# Reading a nanobody interface, substitution by substitution

Our target was an aldehyde-activating protein from Pseudomonadota.

Its sequence: MNVDRHRGGCLCGAVTFETKADLREVLVCHCSQCRRSSGHLWAATAAPADKVTIHGQDDLQWYRSSDRAQRGFCSRCGSSLFWKRDGSSSLSISAGCLELPTGLRTGSHIYVEDASDYYAIHPDEHRRGISEAK

The starting nanobody, numbered sequentially along its chain: QVQLQESGGGLVQAGDSLRLSCTTSGSGANRYATGWFRQAPGEEREFGASINQFGFTLYADSVKGRFTISRDNAKNTVYLQMNSLKAEDTAVYYCAAARFQNRYTRSWVDYWGQGTQVTVSS

A model of the two together, with the target as the first chain:
Amino acid sequence: MNVDRHRGGCLCGAVTFETKADLREVLVCHCSQCRRSSGHLWAATAAPADKVTIHGQDDLQWYRSSDRAQRGFCSRCGSSLFWKRDGSSSLSISAGCLELPTGLRTGSHIYVEDASDYYAIHPDEHRRGISEAK
Amino acid sequence: QVQLQESGGGLVQAGDSLRLSCTTSGSGANRYATGWFRQAPGEEREFGASINQFGFTLYADSVKGRFTISRDNAKNTVYLQMNSLKAEDTAVYYCAAARFQNRYTRSWVDYWGQGTQVTVSS
Repeated sequence: MNVDRHRGGCLCGAVTFETKADLREVLVCHCSQCRRSSGHLWAATAAPADKVTIHGQDDLQWYRSSDRAQRGFCSRCGSSLFWKRDGSSSLSISAGCLELPTGLRTGSHIYVEDASDYYAIHPDEHRRGISEAK
Repeated sequence: QVQLQESGGGLVQAGDSLRLSCTTSGSGANRYATGWFRQAPGEEREFGASINQFGFTLYADSVKGRFTISRDNAKNTVYLQMNSLKAEDTAVYYCAAARFQNRYTRSWVDYWGQGTQVTVSS
């Protein structure tokens, strides 16, 4: 089924988003920031930031997670929703927050050397170096 | 396909209470948030309250504190308890089902009920 609009939101519904832009393949990040902010790993897609409509901005908080980036989350339920690098036109979006069907697949895993020890990464899925994470 | 059957509307006096019911059925209905929008004469349909499949509730500011939404999972029924009713609560109340509850746009609603009239006289 062709998906001409993507919708999603946090657990409680206070923050929702939608876009008509094409979403990139899902990247799965295993870095320690992503693990600690999500509680596992962070699977994300992306779209041009100016093509994503966000509803409930008053309930969306941004945490500056590094000198270069912020993480968006719902202040009511805590759902991790977004990541944005300073100066980028792209907005990363939690793939787990998208309405099904997404039409997406996992494209690759990044920062795999930082993965935790309690799970395996499927041997058939691509793994990329840090330069591809940008 | 989700089906919605609503009931409980009527004529009441200001200050009274009224309870609306919406029974859901159909394939996958338990994956939908259920709630109410309302439409006063000459106005657009506006969000009132909703409860999602996880039990989280959202309320419009105009009804917060006076309306309580709840769910009986055994009966597949969502209730809207409306207390301290005011004349401005007069509207047709539509049960609504959506994959994501969203108090900002009715365009996210996937299924609508037929509506039940609530009239509050002063």

Every structure and binding outcome here was predicted from modelled complexes, and none was measured.

## The binder's CDR2 and CDR3 loops

Trial 1 made the substitutions F56S/F100L. The binder's F56, in CDR2, had rested against target L11 and C12, while F100, in CDR3, had covered target G8, G9 and E99. Computed binding fell sharply, and the variant could not be placed reliably. Losing the aromatic rings probably removed useful packing, though we could not say which loss mattered more.

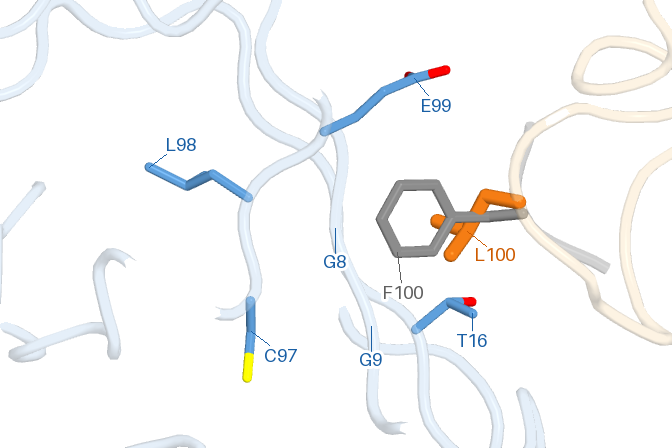
F100L is shown near target G8, G9 and E99, with the old side chain gray, the new one orange and target residues blue. In every panel, a dashed line is a polar contact in that particular model; the description keeps to bonds found in a majority of the models.

Trial 2 was F54M/R103G. In CDR2, F54 had touched target L11; in CDR3, R103 had formed a salt bridge with target D59 while lying near the like-charged target R76. The pair was predicted to impair binding severely, and no dependable pose emerged. Methionine may have replaced the ring poorly, or glycine may have made CDR3 too flexible.

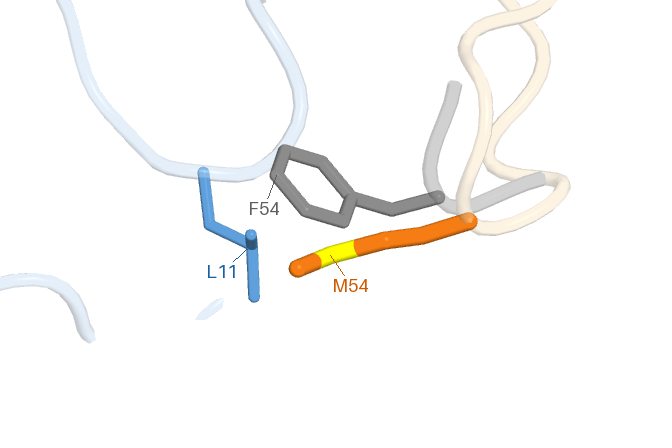
F54M is overlaid on the earlier pose beside target L11.

In trial 3, R99S/N102Y changed an arginine that only grazed target E99 and an asparagine that hydrogen-bonded to target T16, both in CDR3. By the model, this variant was far less likely to bind. Its placement was uncertain. Perhaps tyrosine was too bulky for a small polar site, but its effect could not be separated from the serine's.

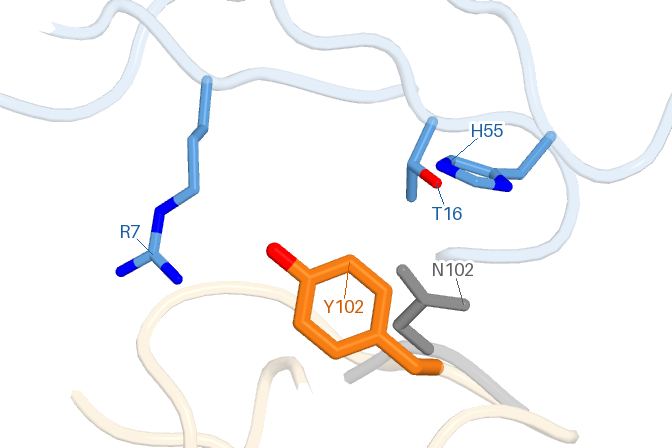
N102Y appears with target R7, T16 and H55.

Trial 4, N102Q/W108K, lengthened that same asparagine and replaced a CDR3 tryptophan that lay across target R7, T16, F17 and E18, with a hydrogen bond to E18. Expected affinity dropped steeply, leaving no trustworthy contacts to inspect. Lysine lacks a broad face for covering a strand and may have been repelled by target R7, while glutamine may have overshot its partner.

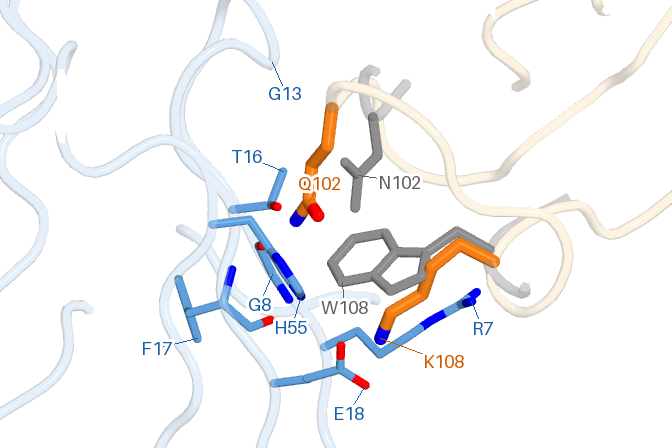
N102Q/W108K is superimposed on the earlier pose near target R7, T16, F17 and E18.

Trial 5 brought Q101F/R106E to CDR3. Q101 had hydrogen-bonded to the backbone of target C12, and R106 had made no lasting contact. Computed binding went up, and this variant replaced the starting sequence as the working design.

What had changed? F101 merely brushed target G13 and T16, and E106 found no regular partner. Their neighbours shifted, however: binder N102 left target T16 to pack against and hydrogen-bond with target H55, and binder R103 gained a hydrogen bond to the backbone of target A14. The benefit may have come from resettling the loop, with neither substitution separately identified as the cause.

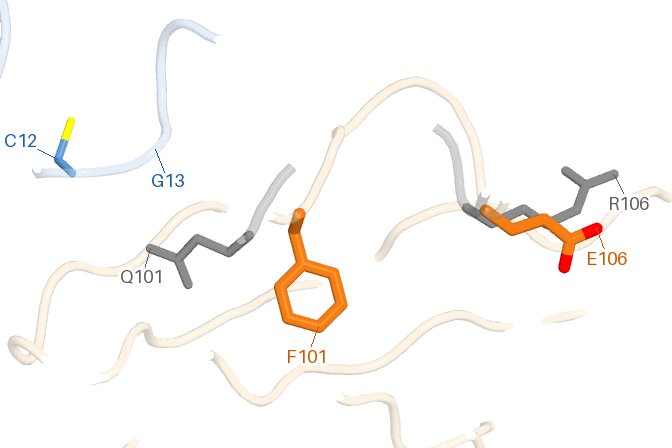
Q101F/R106E is shown with target C12 and G13.

## The target's L11–A14 loop and nearby strands

Trial 6, F56Y, added a hydroxyl to the ring lying against target L11 and C12. Predicted binding was essentially unchanged, and the working design kept its phenylalanine. Tyrosine touched the same residues, suggesting that the ring did the work and the hydroxyl added little.

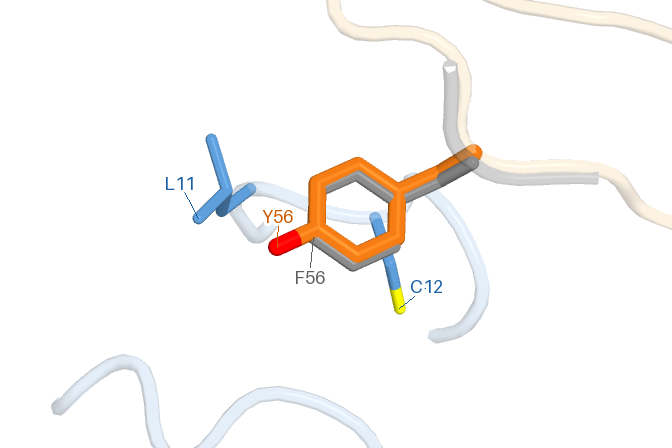
F56Y sits beside target L11 and C12.

Trial 7, F56K/R99Y, replaced that ring along with R99, which by now rested against target E99. The modelled interface deteriorated badly, with no convincing pose. Lysine was plausibly a poor partner for the nonpolar L11 and C12 patch, and tyrosine also removed a positive charge near the target's glutamate.

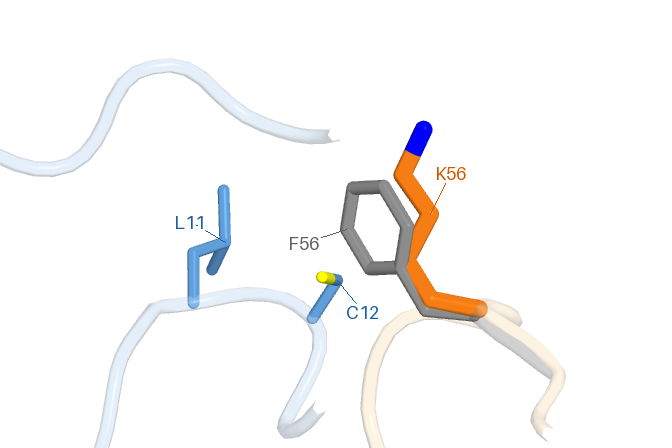
F56K is laid over the earlier pose at target L11 and C12.

In trial 8, N102S shortened the side chain that packed against and hydrogen-bonded to target H55. This was expected to reduce affinity. Serine kept the hydrogen bond but lost the packing, and a new bond from binder W108's backbone to target R7 did not compensate. Asparagine's size apparently counted alongside its polarity.

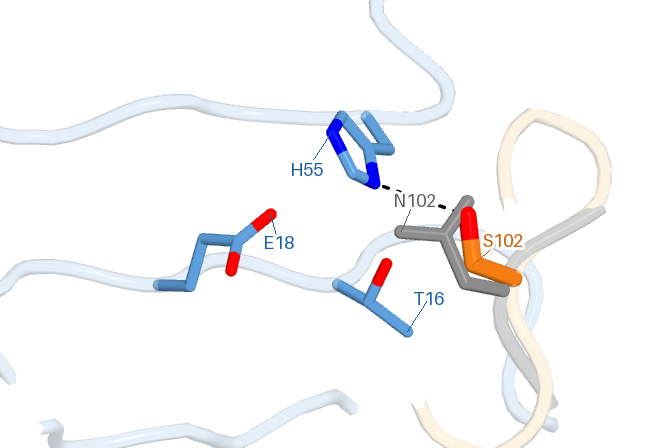
N102S is drawn with target T16, E18 and H55.

Trial 9 turned to L58R, at a CDR2 leucine nestled against target G13 and A14. Computed binding plunged, and the model could not settle on an arrangement. A long, charged side chain may have fitted poorly against these small residues, especially with the positive target R76 nearby.

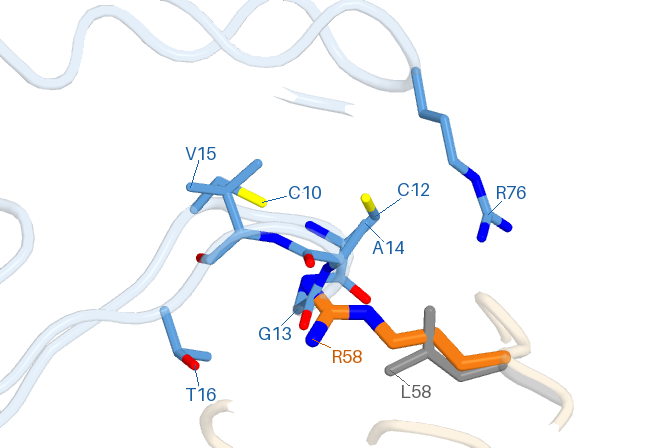
L58R is overlaid on the earlier pose near target G13, A14 and R76.

With trial 10, F56N put a small amide in place of the ring spanning target L11 and C12. The variant was much less likely to bind, by the model. Asparagine still reached C12 but no longer L11, which pointed to lost hydrophobic packing.

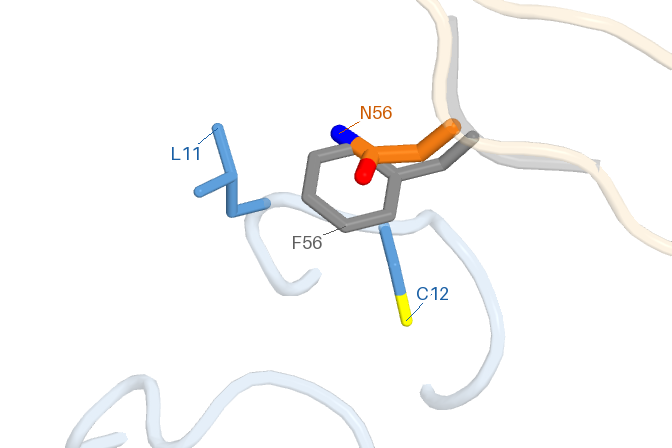
F56N is shown next to target L11 and C12.

Trial 11, F56V, exchanged the same ring for a small, branched, nonpolar side chain. It was predicted to impair binding greatly. Valine likewise touched only target C12. Elsewhere, binder R103 gained packing against target A14, and binder D110 no longer sat near the like-charged target E99, but these changes were insufficient. So position 56 seemed to need reach as well as hydrophobicity.

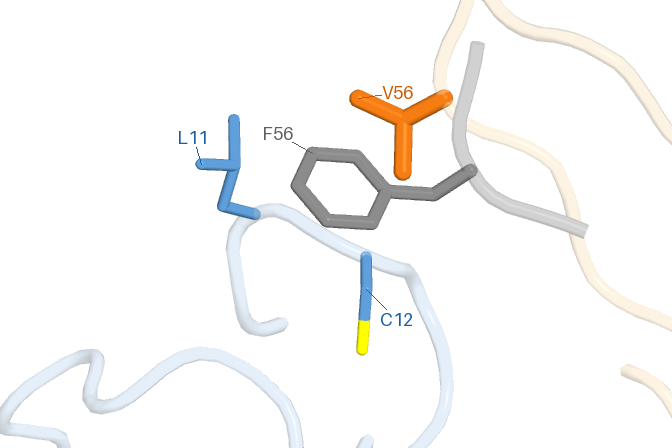
F56V appears alongside target L11 and C12.

Trial 12 combined L58R/W108Y, replacing the leucine on target G13 and A14 and the tryptophan over target R7, T16, F17 and E18. Expected affinity went far down, and the pose was unreliable. Because L58R alone had already caused a large predicted loss, we learned little about tyrosine at 108.

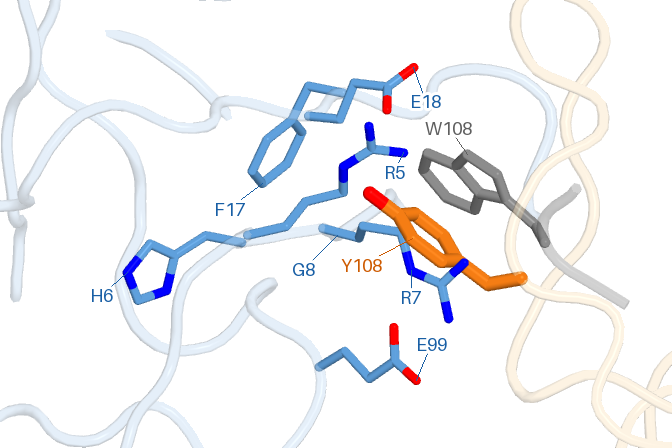
W108Y is superimposed on the earlier pose with target R7, F17 and E18.

## CDR3 around target A14 and T16

Trial 13 was R103K. The arginine had hydrogen-bonded to the backbone of target A14 and formed a salt bridge with target D59, while sitting close to target R76. The modelled interface improved, and K103 joined F101 and E106 in the working design.

Lysine itself held no persistent contact. Binder N102 moved from target H55 to hydrogen-bond with T16 and the backbone of G13, binder T105 settled against target T16, and binder L58 lost touch with target G13. Relief of repulsion from R76, together with this rearrangement, may have outweighed the lost salt bridge and other contacts.

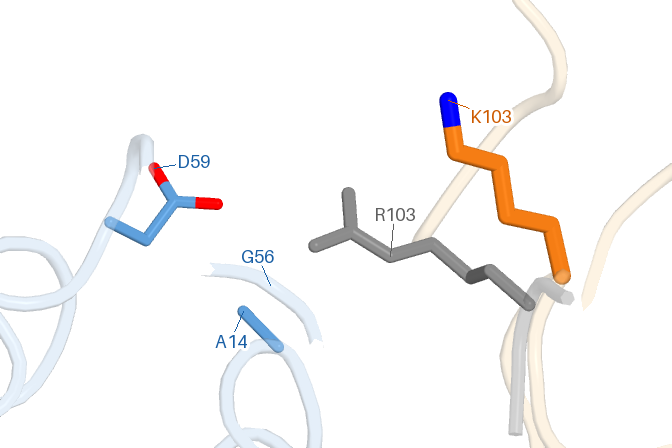
R103K is shown with target A14, G56 and D59.

In trial 14, F100I replaced a ring that now covered target G8, G9, T16 and E99. Computed binding went down heavily. Isoleucine retained only G8. Binder N102 lost its bond to target G13 and binder T105 left target T16, although packing returned between binder L58 and target G13, and between binder N102 and target H55. Glycines leave the backbone exposed, and a flat ring probably lay on that surface better than a branched chain could.

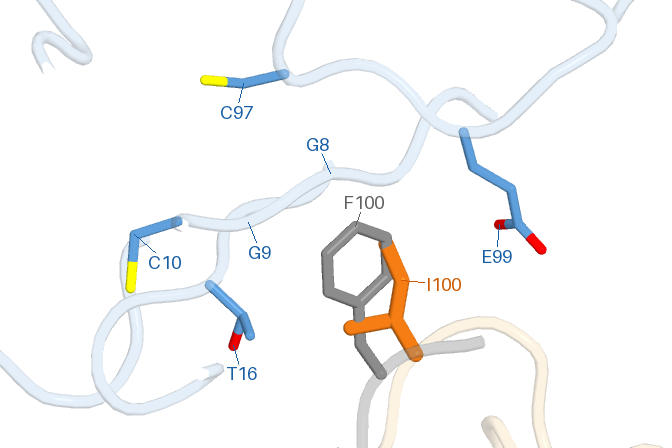
F100I is drawn near target G8, G9, T16 and E99.

## Target L11, C12 and H55

Trial 15, F56P/Y104L, changed the phenylalanine on target L11 and C12 and a CDR3 tyrosine leaning on target H55 and G56. The model made binding far less likely and offered no credible placement. Either missing ring could have been responsible, and proline may also have distorted CDR2.

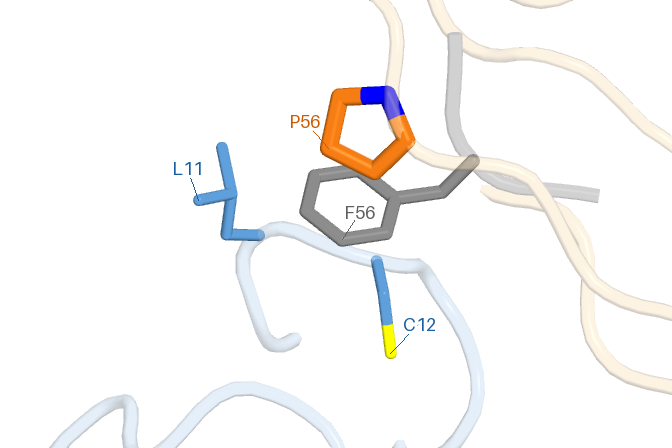
F56P is pictured with target L11 and C12.

Trial 16 paired F56Y/N102S. F56 still lay on target L11 and C12, while N102 now bonded to target G13 and T16. Together they were expected to reduce affinity markedly. Tyrosine preserved its packing, but serine only skimmed target T16 and H55, and binder F100 and T105 both lost T16. Gains elsewhere, including hydrogen bonds from binder T57's backbone to target R76 and from binder W108 to target E18, fell short. The earlier single substitutions made serine the likelier cause, though both had been tried before R103K.

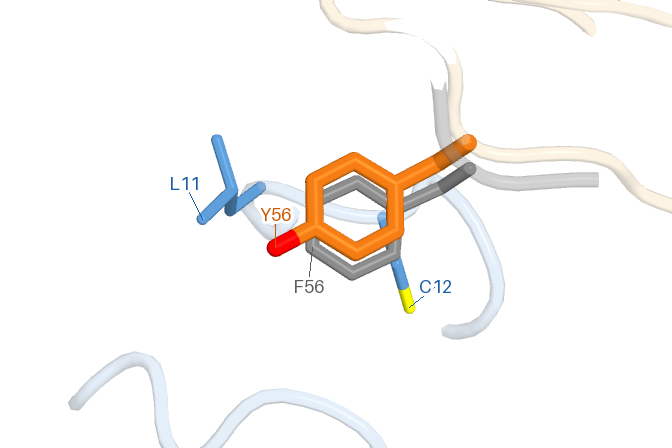
F56Y is displayed against target L11 and C12.

## CDR1 and the far end of CDR3

Trial 17 introduced N30G in CDR1, where the asparagine had no sustained contact with the target. Computed binding stayed about level, so the substitution was not carried forward. Glycine made no regular contact either, consistent with a position outside the interface.

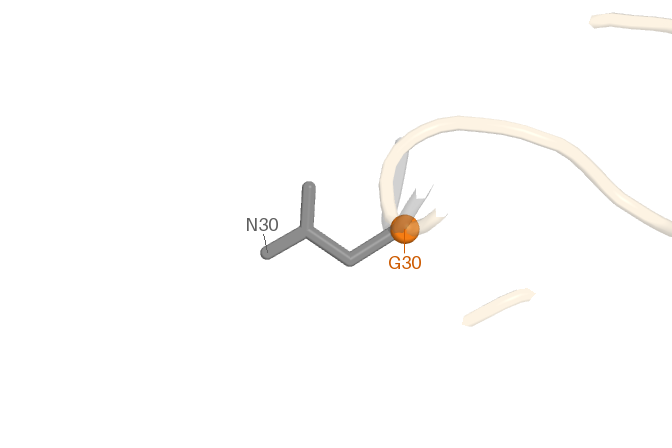
N30G is shown with no target residue close enough to draw.

Trial 18, T105A/W108M, altered the threonine on target T16 and the tryptophan across target R7, T16, F17 and E18. The modelled interface deteriorated greatly. Alanine touched target H55 instead, and methionine reached R7, E18 and H55 but missed T16 and F17. Binder N102 lost its bond to target G13, while binder D110 gained a salt bridge with target R7. Uncovering the strand around T16 probably cost more than that bridge returned, although the blame could not be divided between the substitutions.

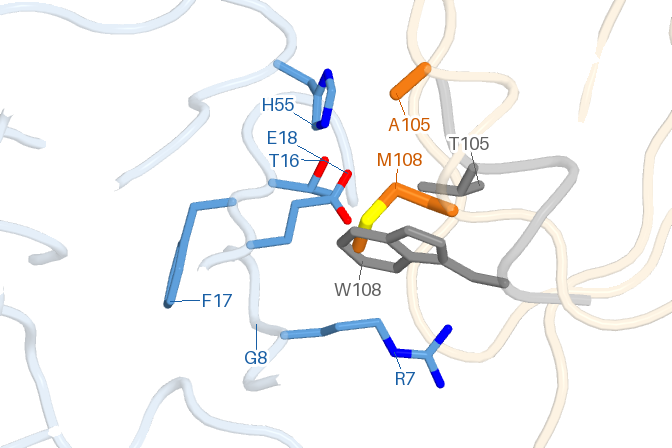
T105A/W108M appears with target R7, T16, F17, E18 and H55.

## The whole interface

The best design overall came from trial 13 and carried Q101F/R103K/R106E. It was predicted to bind far better than the starting nanobody, and its interface was modelled with confidence.

Its sequence: QVQLQESGGGLVQAGDSLRLSCTTSGSGANRYATGWFRQAPGEEREFGASINQFGFTLYADSVKGRFTISRDNAKNTVYLQMNSLKAEDTAVYYCAAARFFNKYTESWVDYWGQGTQVTVSS

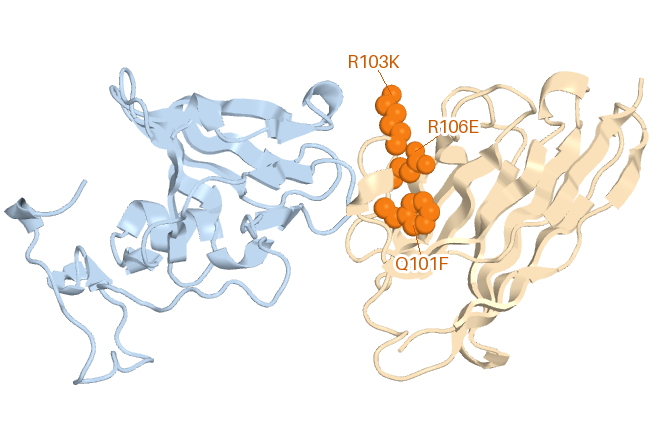
The final complex shows the target in pale blue and the binder in pale orange, with side chains that differ from the start as orange spheres.

So what did this target want from a binder? The predictions favored aromatic rings at binder positions 56 and 100: phenylalanine or tyrosine spanning target L11 and C12, and phenylalanine lying over target G8 and G9. They preferred leucine to arginine at 58, beside target A14, and asparagine to serine at 102, where the amide reached target T16 and the backbone of G13. Binder F54, Y104, T105 and W108 supplied further packing and looked worth keeping, though each was changed only alongside another residue.

The predicted gains came from residues that ended up with little direct contact: lysine at 103, and phenylalanine at 101 together with glutamate at 106. These probably helped by changing how their CDR3 neighbours met the target. The predictions argued against small or nonaromatic replacements for the central rings, against extra positive charge beside the target's L11–A14 loop, and against giving up coverage of target T16, even when a salt bridge appeared in exchange.